# Changes to a minibinder against Bacteroides ThiS

Target, the sulfur carrier protein ThiS (possibly one domain of it): MKVQVNDKEVEVSPSFTLQQLIPYLDLPTQGIAVAVNNRMIPRTDWESHALHENDRIVIIKAACGG

Starting minibinder, 93 residues: SSFFDREFRERLERVIERLANGKRPSDESINILEEAAEEESAKEIFSNLLRKLSIEEKVRIRANMEEAFERRLPPEEAEEITDRLMEIFQESQ

The predicted pose of the binder on its target:
């Protein structure tokens, strides 16, 4: 199954969730925000949010240097 | 009045721009965001300003805003305030 993450194609297992995608991409669970198909998905919904073929996913890490 | 709304809107615009560009918000900026989360008139201004932005910019703002609130608040409370602002934003669509 193929999805797009920040305009890059990523192949994942069928029925993959957002919660599974984060460590698959070697990303931290803190300090990030995620949208799927132009809809922001709160952290509490990641476990239940199944991915589908050709989903467009935007993942942004907080970049505040402090 | 329109003068107070304009001044607040301009200050909020600067905060949003900094968050969208990954710059560290000042303590004053965090105060402004807290007011936008709690006051209905400020909430409407915040929502209108975000409507013009791309989804990438909105996602970046959410990530940076939550991190900013975590400097003052426990993580659970920082997430709650951030989600409150993002709920207002989602309703505006």
């Amino acid at each position: 199954m193929k999805v797009q993450v920040n305009d890059k194609e990523v192949e994942v297992s069928p029925s993959f969730t957002l919660q599974q995608l984060i460590p698959y991409l070697d990303l931290p669970t803190q300090g990030i925000a995620v949208a799927v198909n132009n809809r922001m998905i709160p952290r509490t919904d990641w476990e239940s949010h199944a991915l589908h073929e050709n989903d467009r996913i935007v993942i942004i890490k907080a970049a505040c240097g402090g | 009045s329109s003068f107070f709304d304009r001044e607040f809107r301009e200050r909020l615009e600067r905060v949003i721009e900094r968050l969208a560009n990954g710059k560290r918000p000042s303590d004053e900026s965090i105060n402004i965001l807290e007011e936008a989360a709690e006051e209905e008139s400020a909430k409407e201004i915040f929502s209108n300003l975000l409507r013009k932005l791309s989804i990438e910019e909105k996602v970046r703002i959410r990530a940076n805003m939550e991190e900013a609130f975590e400097r003052r608040l426990p993580p659970e409370e920082a997430e709650e305030i951030t989600d409150r602002l993002m709920e207002i934003f989602q309703e505006s669509q």

The site on ThiS spans strand residues Ile32 to Ala35, Val58, Ile60 and Lys61, the stretch from Asn38 to Arg43, and the tail from Ala62 to Gly66. The binder faces it mainly with helices 4 and 5.

All structures and binding changes here are computed, and none is measured at the bench. Each round modifies the parent, the best design so far, and is compared with it. Residues belong to the binder unless marked as target or ThiS.

## Round 1: p.Arg60Met/p.Arg62Phe/p.Ala63Leu

In helix 4, Arg60 rests on target Ile60, and Ala63 on target Ala62. Arg62 lies over target Ala33 and Met40, near the like-charged target Arg43.

Predicted affinity decreases. Met60 keeps its contact, Phe62 retains only target Met40, and Leu63 reaches across target Gly31 to Ala33 and Ile60 to Ala62. Asn64 loses its hydrogen bond to the target Ala63 backbone, so the leucine may be wedging the helix away.

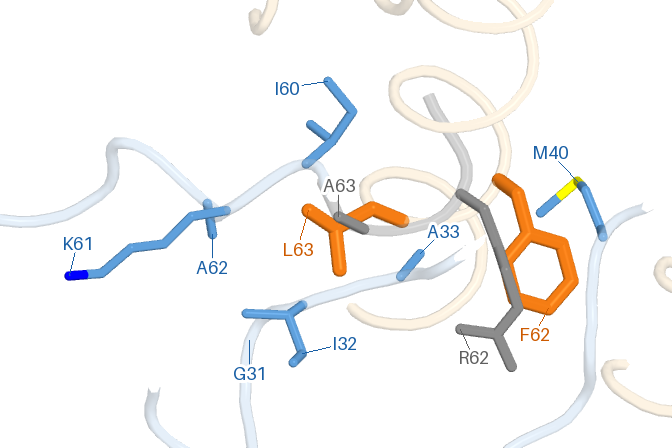
The changes p.Ala63Leu and p.Arg62Phe near target Ile32, Met40 and Ala62, with old side chains gray, new ones orange and target residues blue. The close-ups each come from a single predicted structure, whose polar contacts are dashed; the discussion ignores those that don't recur across predictions.

## Round 2: p.Gly22Lys/p.Glu56Met/p.Lys58Val

Loop residue Gly22 grazes the ThiS tail. In helix 4, Glu56 brushes target Val58 and Ile60, while Lys58 leans on target Met40.

The predicted effect is strongly negative, and no reliable complex emerges. Valine is shorter than lysine and less suited to helices, but any of these changes could be responsible.

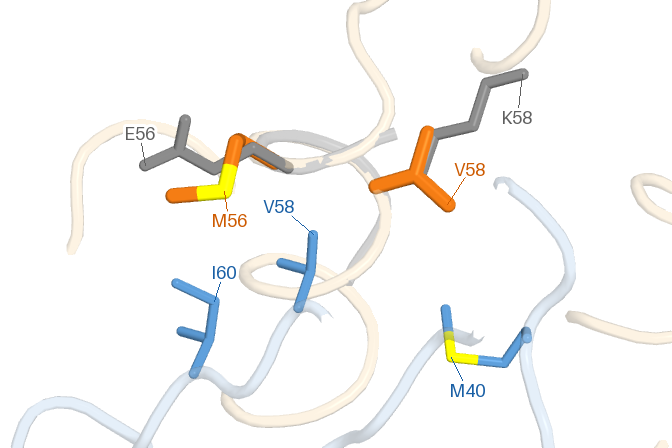
The changes p.Glu56Met and p.Lys58Val beside target Met40, Val58 and Ile60.

## Round 3: p.Glu80Arg

Glu80, in helix 5, makes no lasting contact with ThiS.

Predicted affinity is essentially unchanged, and the parent stays. Arg80 also remains clear of the target, which probably explains why reversing the charge matters so little.

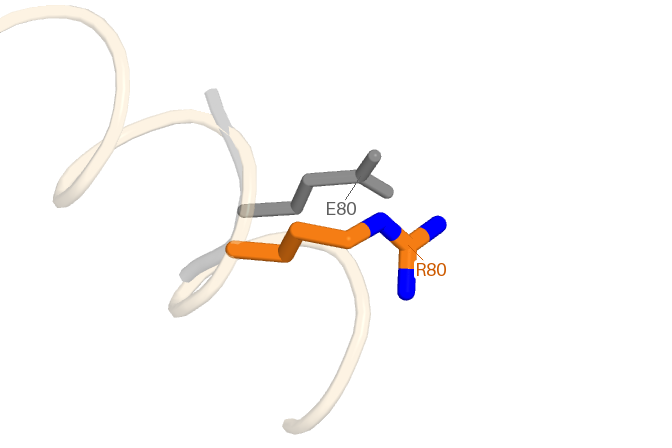
The change p.Glu80Arg, with no target residue near enough to draw.

## Round 4: p.Ile55Thr/p.Ala63Leu/p.Glu79Gln

Ile55, in helix 4, sits against target Ala35 and Asn38, and Ala63 against target Ala62. Glu79, in helix 5, forms a salt bridge with target Arg43.

Predicted affinity decreases sharply, with the binder's placement left uncertain. Lost hydrophobic surface at 55, added bulk at 63 and lost charge at 79 could each contribute.

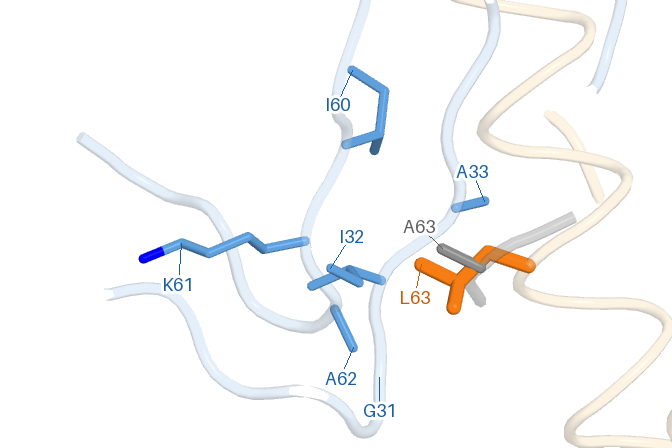
The change p.Ala63Leu among target Ile32, Ala33, Ile60 and Ala62.

## Round 5: p.Ile32Ala

The binder's Ile32 lies in helix 2, away from the interface.

The predicted effect is neutral, so the change is not kept. Alanine makes no steady target contact either, and the modelled interface apparently does not need the larger side chain.

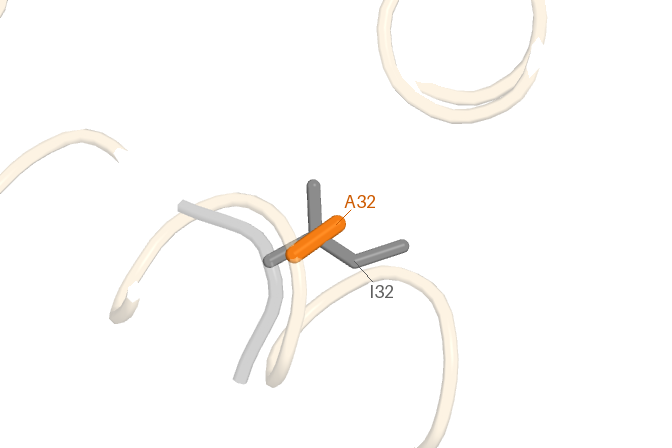
The change p.Ile32Ala, with no target residue within drawing range.

## Round 6: p.Pro25Met/p.Ala63Gly/p.Phe89Leu

Loop residue Pro25 skims target Cys64, Ala63 meets target Ala62, and Phe89 in helix 5 has no steady partner on ThiS.

A large decrease in predicted affinity follows, without a dependable binding arrangement. Glycine removes the contacting methyl group and tends to loosen helices, while losing proline may relax the loop. These effects cannot be separated here.

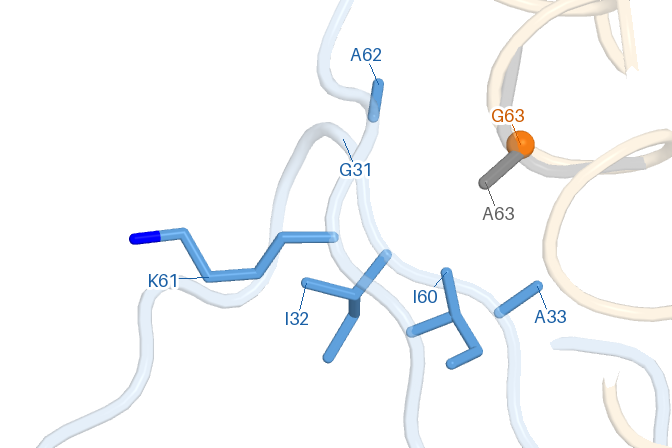
The change p.Ala63Gly, overlaid on the parent's pose near target Ile32, Ile60 and Ala62.

## Round 7: p.Ile55Leu

Ile55 contacts target Ala35 and Asn38.

The predicted effect is negative. Leucine touches the same residues and Glu79 gains a hydrogen bond to the target Arg43 backbone, but Val59 loses target Met40. Since leucine and isoleucine differ in branching rather than size, this spot seems sensitive to shape.

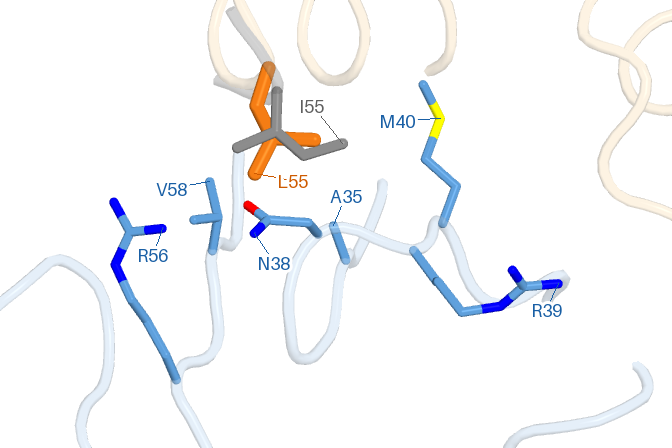
The change p.Ile55Leu beside target Ala35, Asn38 and Met40.

## Round 8: p.Ala63Val

The methyl group of Ala63 rests on target Ala62.

With this change alone, predicted affinity decreases. Valine reaches target Gly31 to Ala33 and Ile60 to Ala62, as leucine does in round 1. The extra contacts probably reflect crowding where the helix runs close to ThiS, and valine's weaker helix preference may add to the cost.

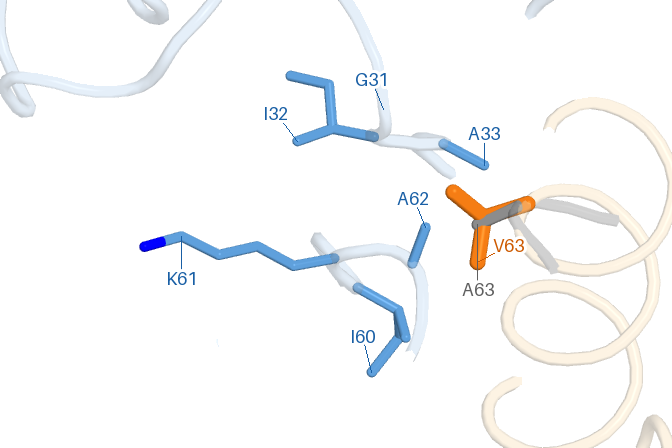
The change p.Ala63Val among target Gly31, Ile32, Ile60 and Ala62.

## Round 9: p.Lys23Leu/p.Ile55Ala/p.Gln90Met

Loop residue Lys23 lightly touches target Cys64, and Ile55 covers target Ala35 and Asn38. Gln90, in helix 5, hydrogen-bonds to the target Met40 backbone.

The predicted effect is severely negative, and the complex cannot be modelled with confidence. Alanine removes most of the packing surface at 55 and methionine lacks glutamine's amide, so either loss is a plausible cause.

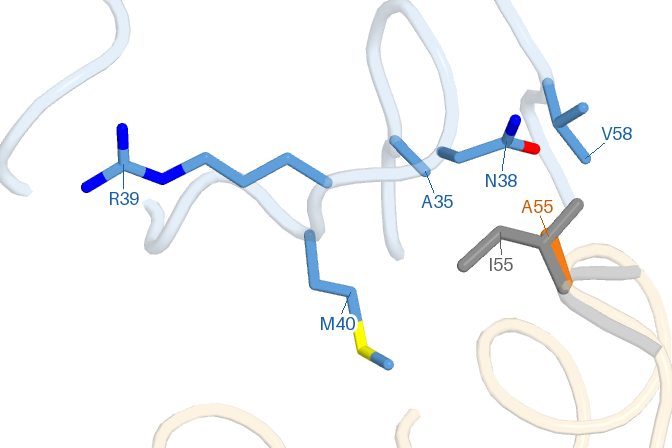
The change p.Ile55Ala, overlaid on the parent's pose by target Ala35, Asn38 and Met40.

## Round 10: p.Glu34Ile/p.Glu56Thr/p.Glu67Val

Glu34, in helix 2, is off the interface. In helix 4, Glu56 grazes target Val58 and Ile60, and Glu67 lies against target Ala62.

Predicted affinity increases, and this design becomes the parent. The new side chains keep the old contact pattern, while Ala63 gains target Ile32 and Asn64 gains target Ala62. Removing acidic groups beside nonpolar surface may let helix 4 settle closer, though no single change can be credited.

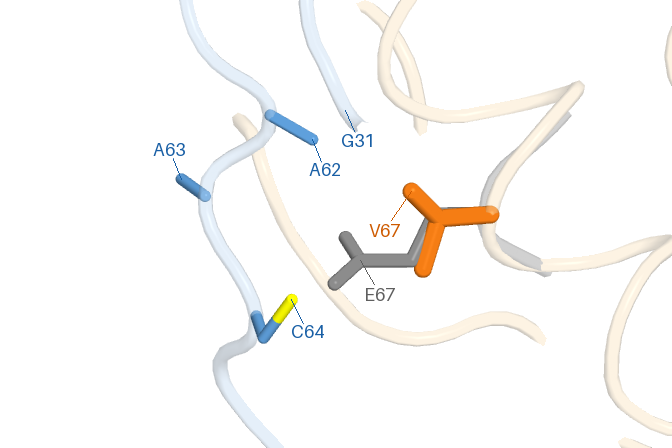
The change p.Glu67Val near target Gly31, Ala62 and Cys64.

## Round 11: p.Arg62Leu/p.Glu66Gln/p.Met86Tyr

Arg62 covers target Ala33 and Met40. Glu66, in helix 4, pairs with target Arg43, and Met86, in helix 5, rests on target Met40.

Predicted affinity holds about level, and the parent is retained. Leu62 keeps the packing without the charge, Gln66 hydrogen-bonds to the target Ile32 backbone, and Tyr86 extends to target Ile41 and Pro42. Both 66 and 79 lose their salt bridges to target Arg43, so gains and losses may cancel.

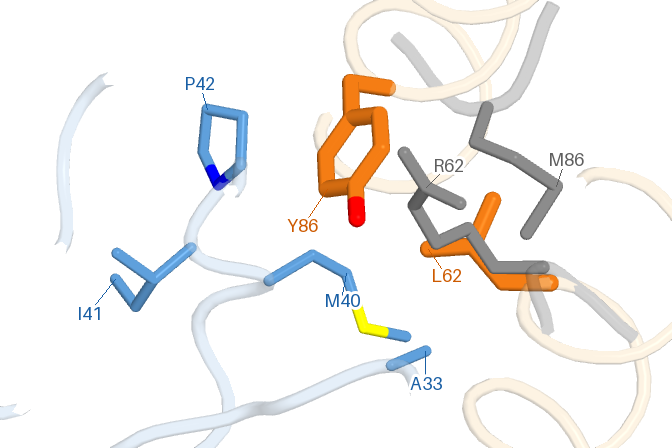
The changes p.Arg62Leu and p.Met86Tyr around target Ala33, Met40 and Pro42.

## Round 12: p.Ala63Val/p.Asn64Ala/p.Glu70His

In helix 4, Ala63 touches target Ile32 and Ala62, Asn64 touches target Ala62 and hydrogen-bonds to the target Ala63 backbone, and Glu70 brushes target Gln30.

Predicted affinity decreases steeply. Val63 spreads onto target Gly31 and Ile60, Ala64 and His70 make no steady contact, and Glu79 loses its salt bridge. The missing backbone hydrogen bond likely compounds the crowding suggested by round 8.

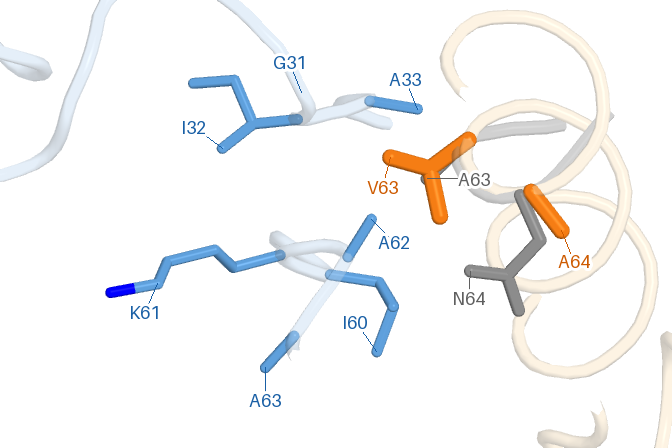
The changes p.Ala63Val and p.Asn64Ala beside target Ile32, Ala62 and Ala63.

## Round 13: p.Glu66Ile/p.Val67Ile/p.Glu79Asp

Glu66 and Glu79 both form salt bridges with target Arg43, while Val67 contacts target Ala62.

Here the predicted effect is strongly negative, with no trustworthy placement of the binder. Isoleucine cannot pair with arginine and aspartate has less reach than glutamate, so target Arg43 may be left without a partner.

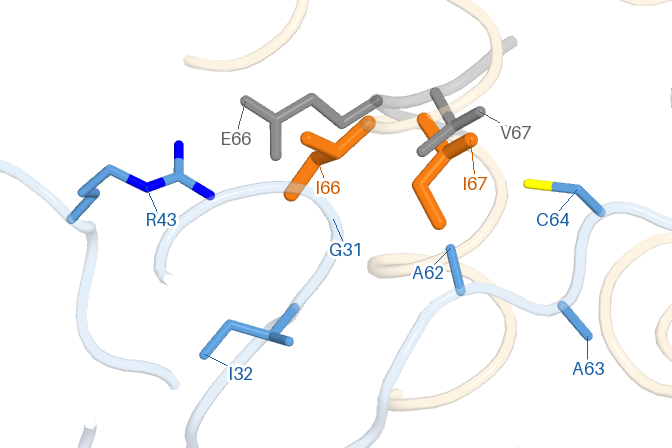
The changes p.Val67Ile and p.Glu66Ile, overlaid on the parent's pose near target Ile32, Arg43 and Ala62.

## Round 14: p.Ile55Phe/p.Glu66Met/p.Glu70Gln

Ile55 lies on target Ala35 and Asn38, Glu66 pairs with target Arg43, and Glu70 just reaches target Gln30.

The result is a large decrease in predicted affinity and an unresolved binding mode. An aromatic ring may fit poorly where even leucine is unfavorable, and methionine offers the arginine no countercharge.

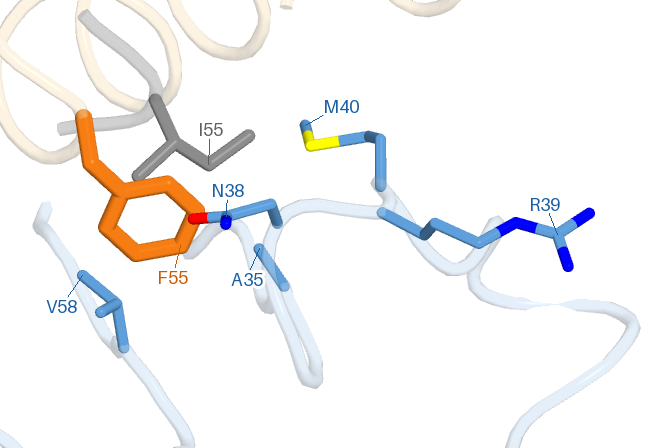
The change p.Ile55Phe beside target Ala35, Asn38 and Met40.

## Round 15: p.Arg24Gln/p.Asn64Ser/p.Glu66Trp

Loop residue Arg24 touches target Gly66 and makes a backbone-to-backbone hydrogen bond with target Gly65. Asn64 bonds to the target Ala63 backbone, and Glu66 pairs with target Arg43.

Predicted affinity decreases markedly, and no convincing complex forms. Serine may be too short to replace asparagine, while tryptophan substitutes bulk for charge.

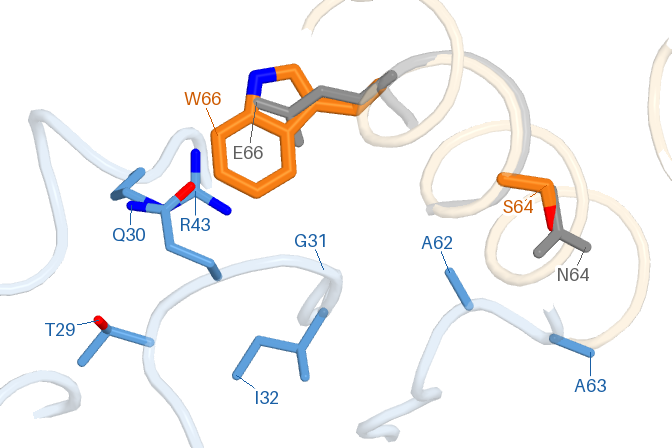
The changes p.Glu66Trp and p.Asn64Ser, overlaid on the parent's pose near target Ile32, Arg43 and Ala63.

## Round 16: p.Arg62Thr/p.Asn64His/p.Glu66Gln

Arg62 lies over target Ala33 and Met40, Asn64 holds the backbone of the ThiS tail, and Glu66 bridges to target Arg43.

The predicted effect is negative. Thr62 keeps the packing, but His64 touches target Ala62 without the hydrogen bond, and Gln66 only skims target Gly31 and Ile32. Glu79 also loses its salt bridge. Unlike in round 11, little seems to offset the lost polar contacts.

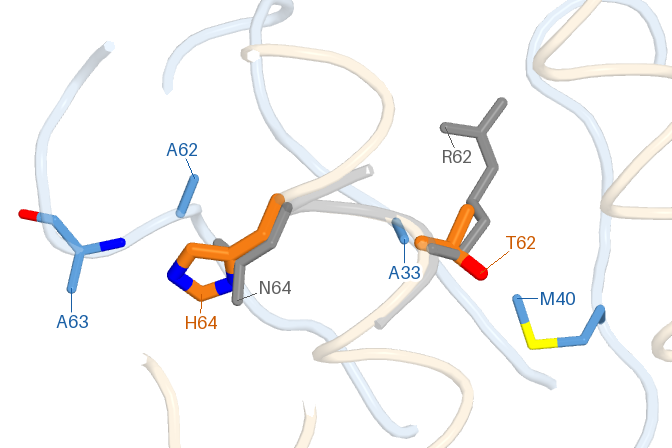
The changes p.Arg62Thr and p.Asn64His near target Ala33, Met40 and Ala63.

## Round 17: p.Arg62Tyr

Arg62 contacts target Ala33 and Met40, with its positive charge close to target Arg43.

Predicted affinity increases, giving a new parent. Tyr62 keeps both packing partners, Met86 gains target Pro42, and Phe89 gains target Met40. Glu79 lets go of target Arg43, and Asn64 of target Ala62. A neutral ring probably covers the nonpolar patch while avoiding repulsion. Phenylalanine, leucine and threonine also remove the charge, but their companion changes may mask any benefit.

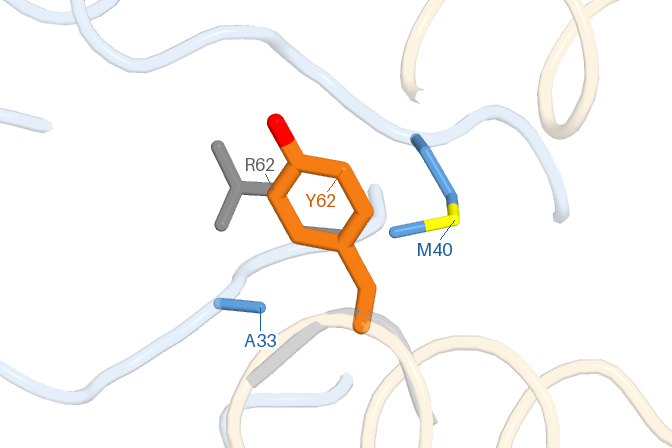
The change p.Arg62Tyr over target Ala33 and Met40.

## Round 18: p.Arg24Val/p.Arg60Lys/p.Arg71Pro

Arg24 rests on target Gly66 and Arg60 on target Ile60. Arg71, in helix 4, brushes target Cys64 and Gly65.

The predicted effect is negligible, and the parent stands. Lys60 preserves its contact, Val24 only grazes the tail, and Pro71 makes no lasting contact. The outermost part of the ThiS tail appears to contribute little.

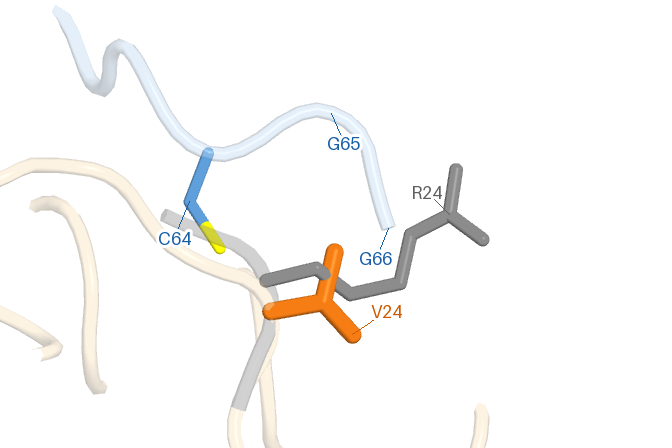
The change p.Arg24Val beside target Cys64, Gly65 and Gly66.

## Round 19: p.Phe8Ile/p.Lys23Ile/p.Phe69Leu

Phe8 in helix 1 and Phe69 in helix 4 have no steady target contact, and Lys23 lightly touches target Cys64.

The predicted effect is positive, and these changes are kept. Ile23 still only grazes target Cys64, while Ile8 and Leu69 stay off the interface. The contacts do not explain the gain, which might come from packing within the binder.

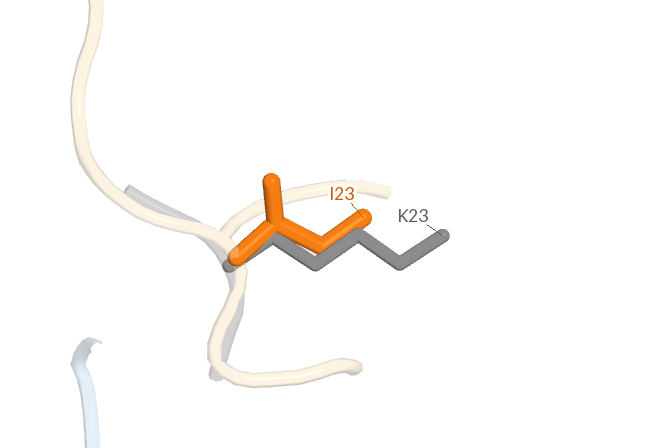
The change p.Lys23Ile, with no target residue close enough to draw.

## The resulting design

The best design combines the changes of rounds 10, 17 and 19: SSFFDREIRERLERVIERLANGIRPSDESINILIEAAEEESAKEIFSNLLRKLSITEKVRIYANMEVALERRLPPEEAEEITDRLMEIFQESQ

Its predicted affinity is far higher than that of the starting design, and its interface is modelled with confidence.

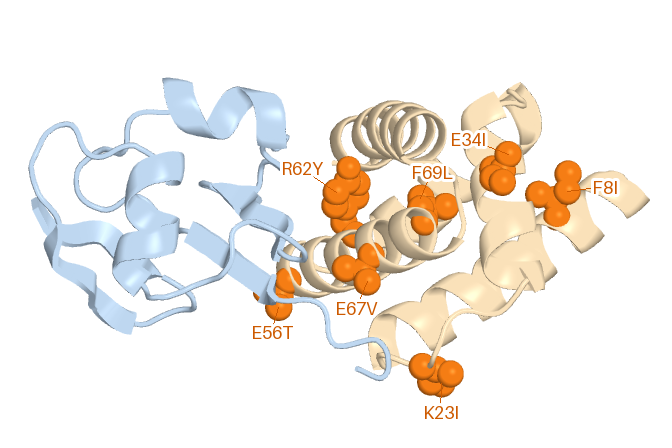
The whole final complex, with ThiS pale blue, the binder pale orange and side chains that differ from the start as orange spheres.

## What ThiS wants from a binder

The predictions favor a closely fitted, largely nonpolar face on helix 4. Isoleucine suits position 55 against target Ala35, Asn38 and Met40. Val59, never varied, spans the target strands, tyrosine at 62 covers target Ala33 and Met40, and alanine at 63 fits against target Ile32 and Ala62. Valine at 67 also meets target Ala62, though its own contribution is not isolated. From helix 5, Met86 and Phe89 add packing around target Met40.

The favored designs keep Asn64 and Gln90 hydrogen-bonded to the target backbone and Glu66 paired with target Arg43, although these residues are only tested in combinations. Glutamine at 66 is tolerated in one setting, and the Glu79 salt bridge appears dispensable.

The predictions argue against added bulk at 63, reshaping 55, and arginine rather than tyrosine at 62. Less directly, they disfavor glycine at 63, replacing Asn64, and hydrophobic residues at 66. A close fit appears to matter more than touching additional target residues.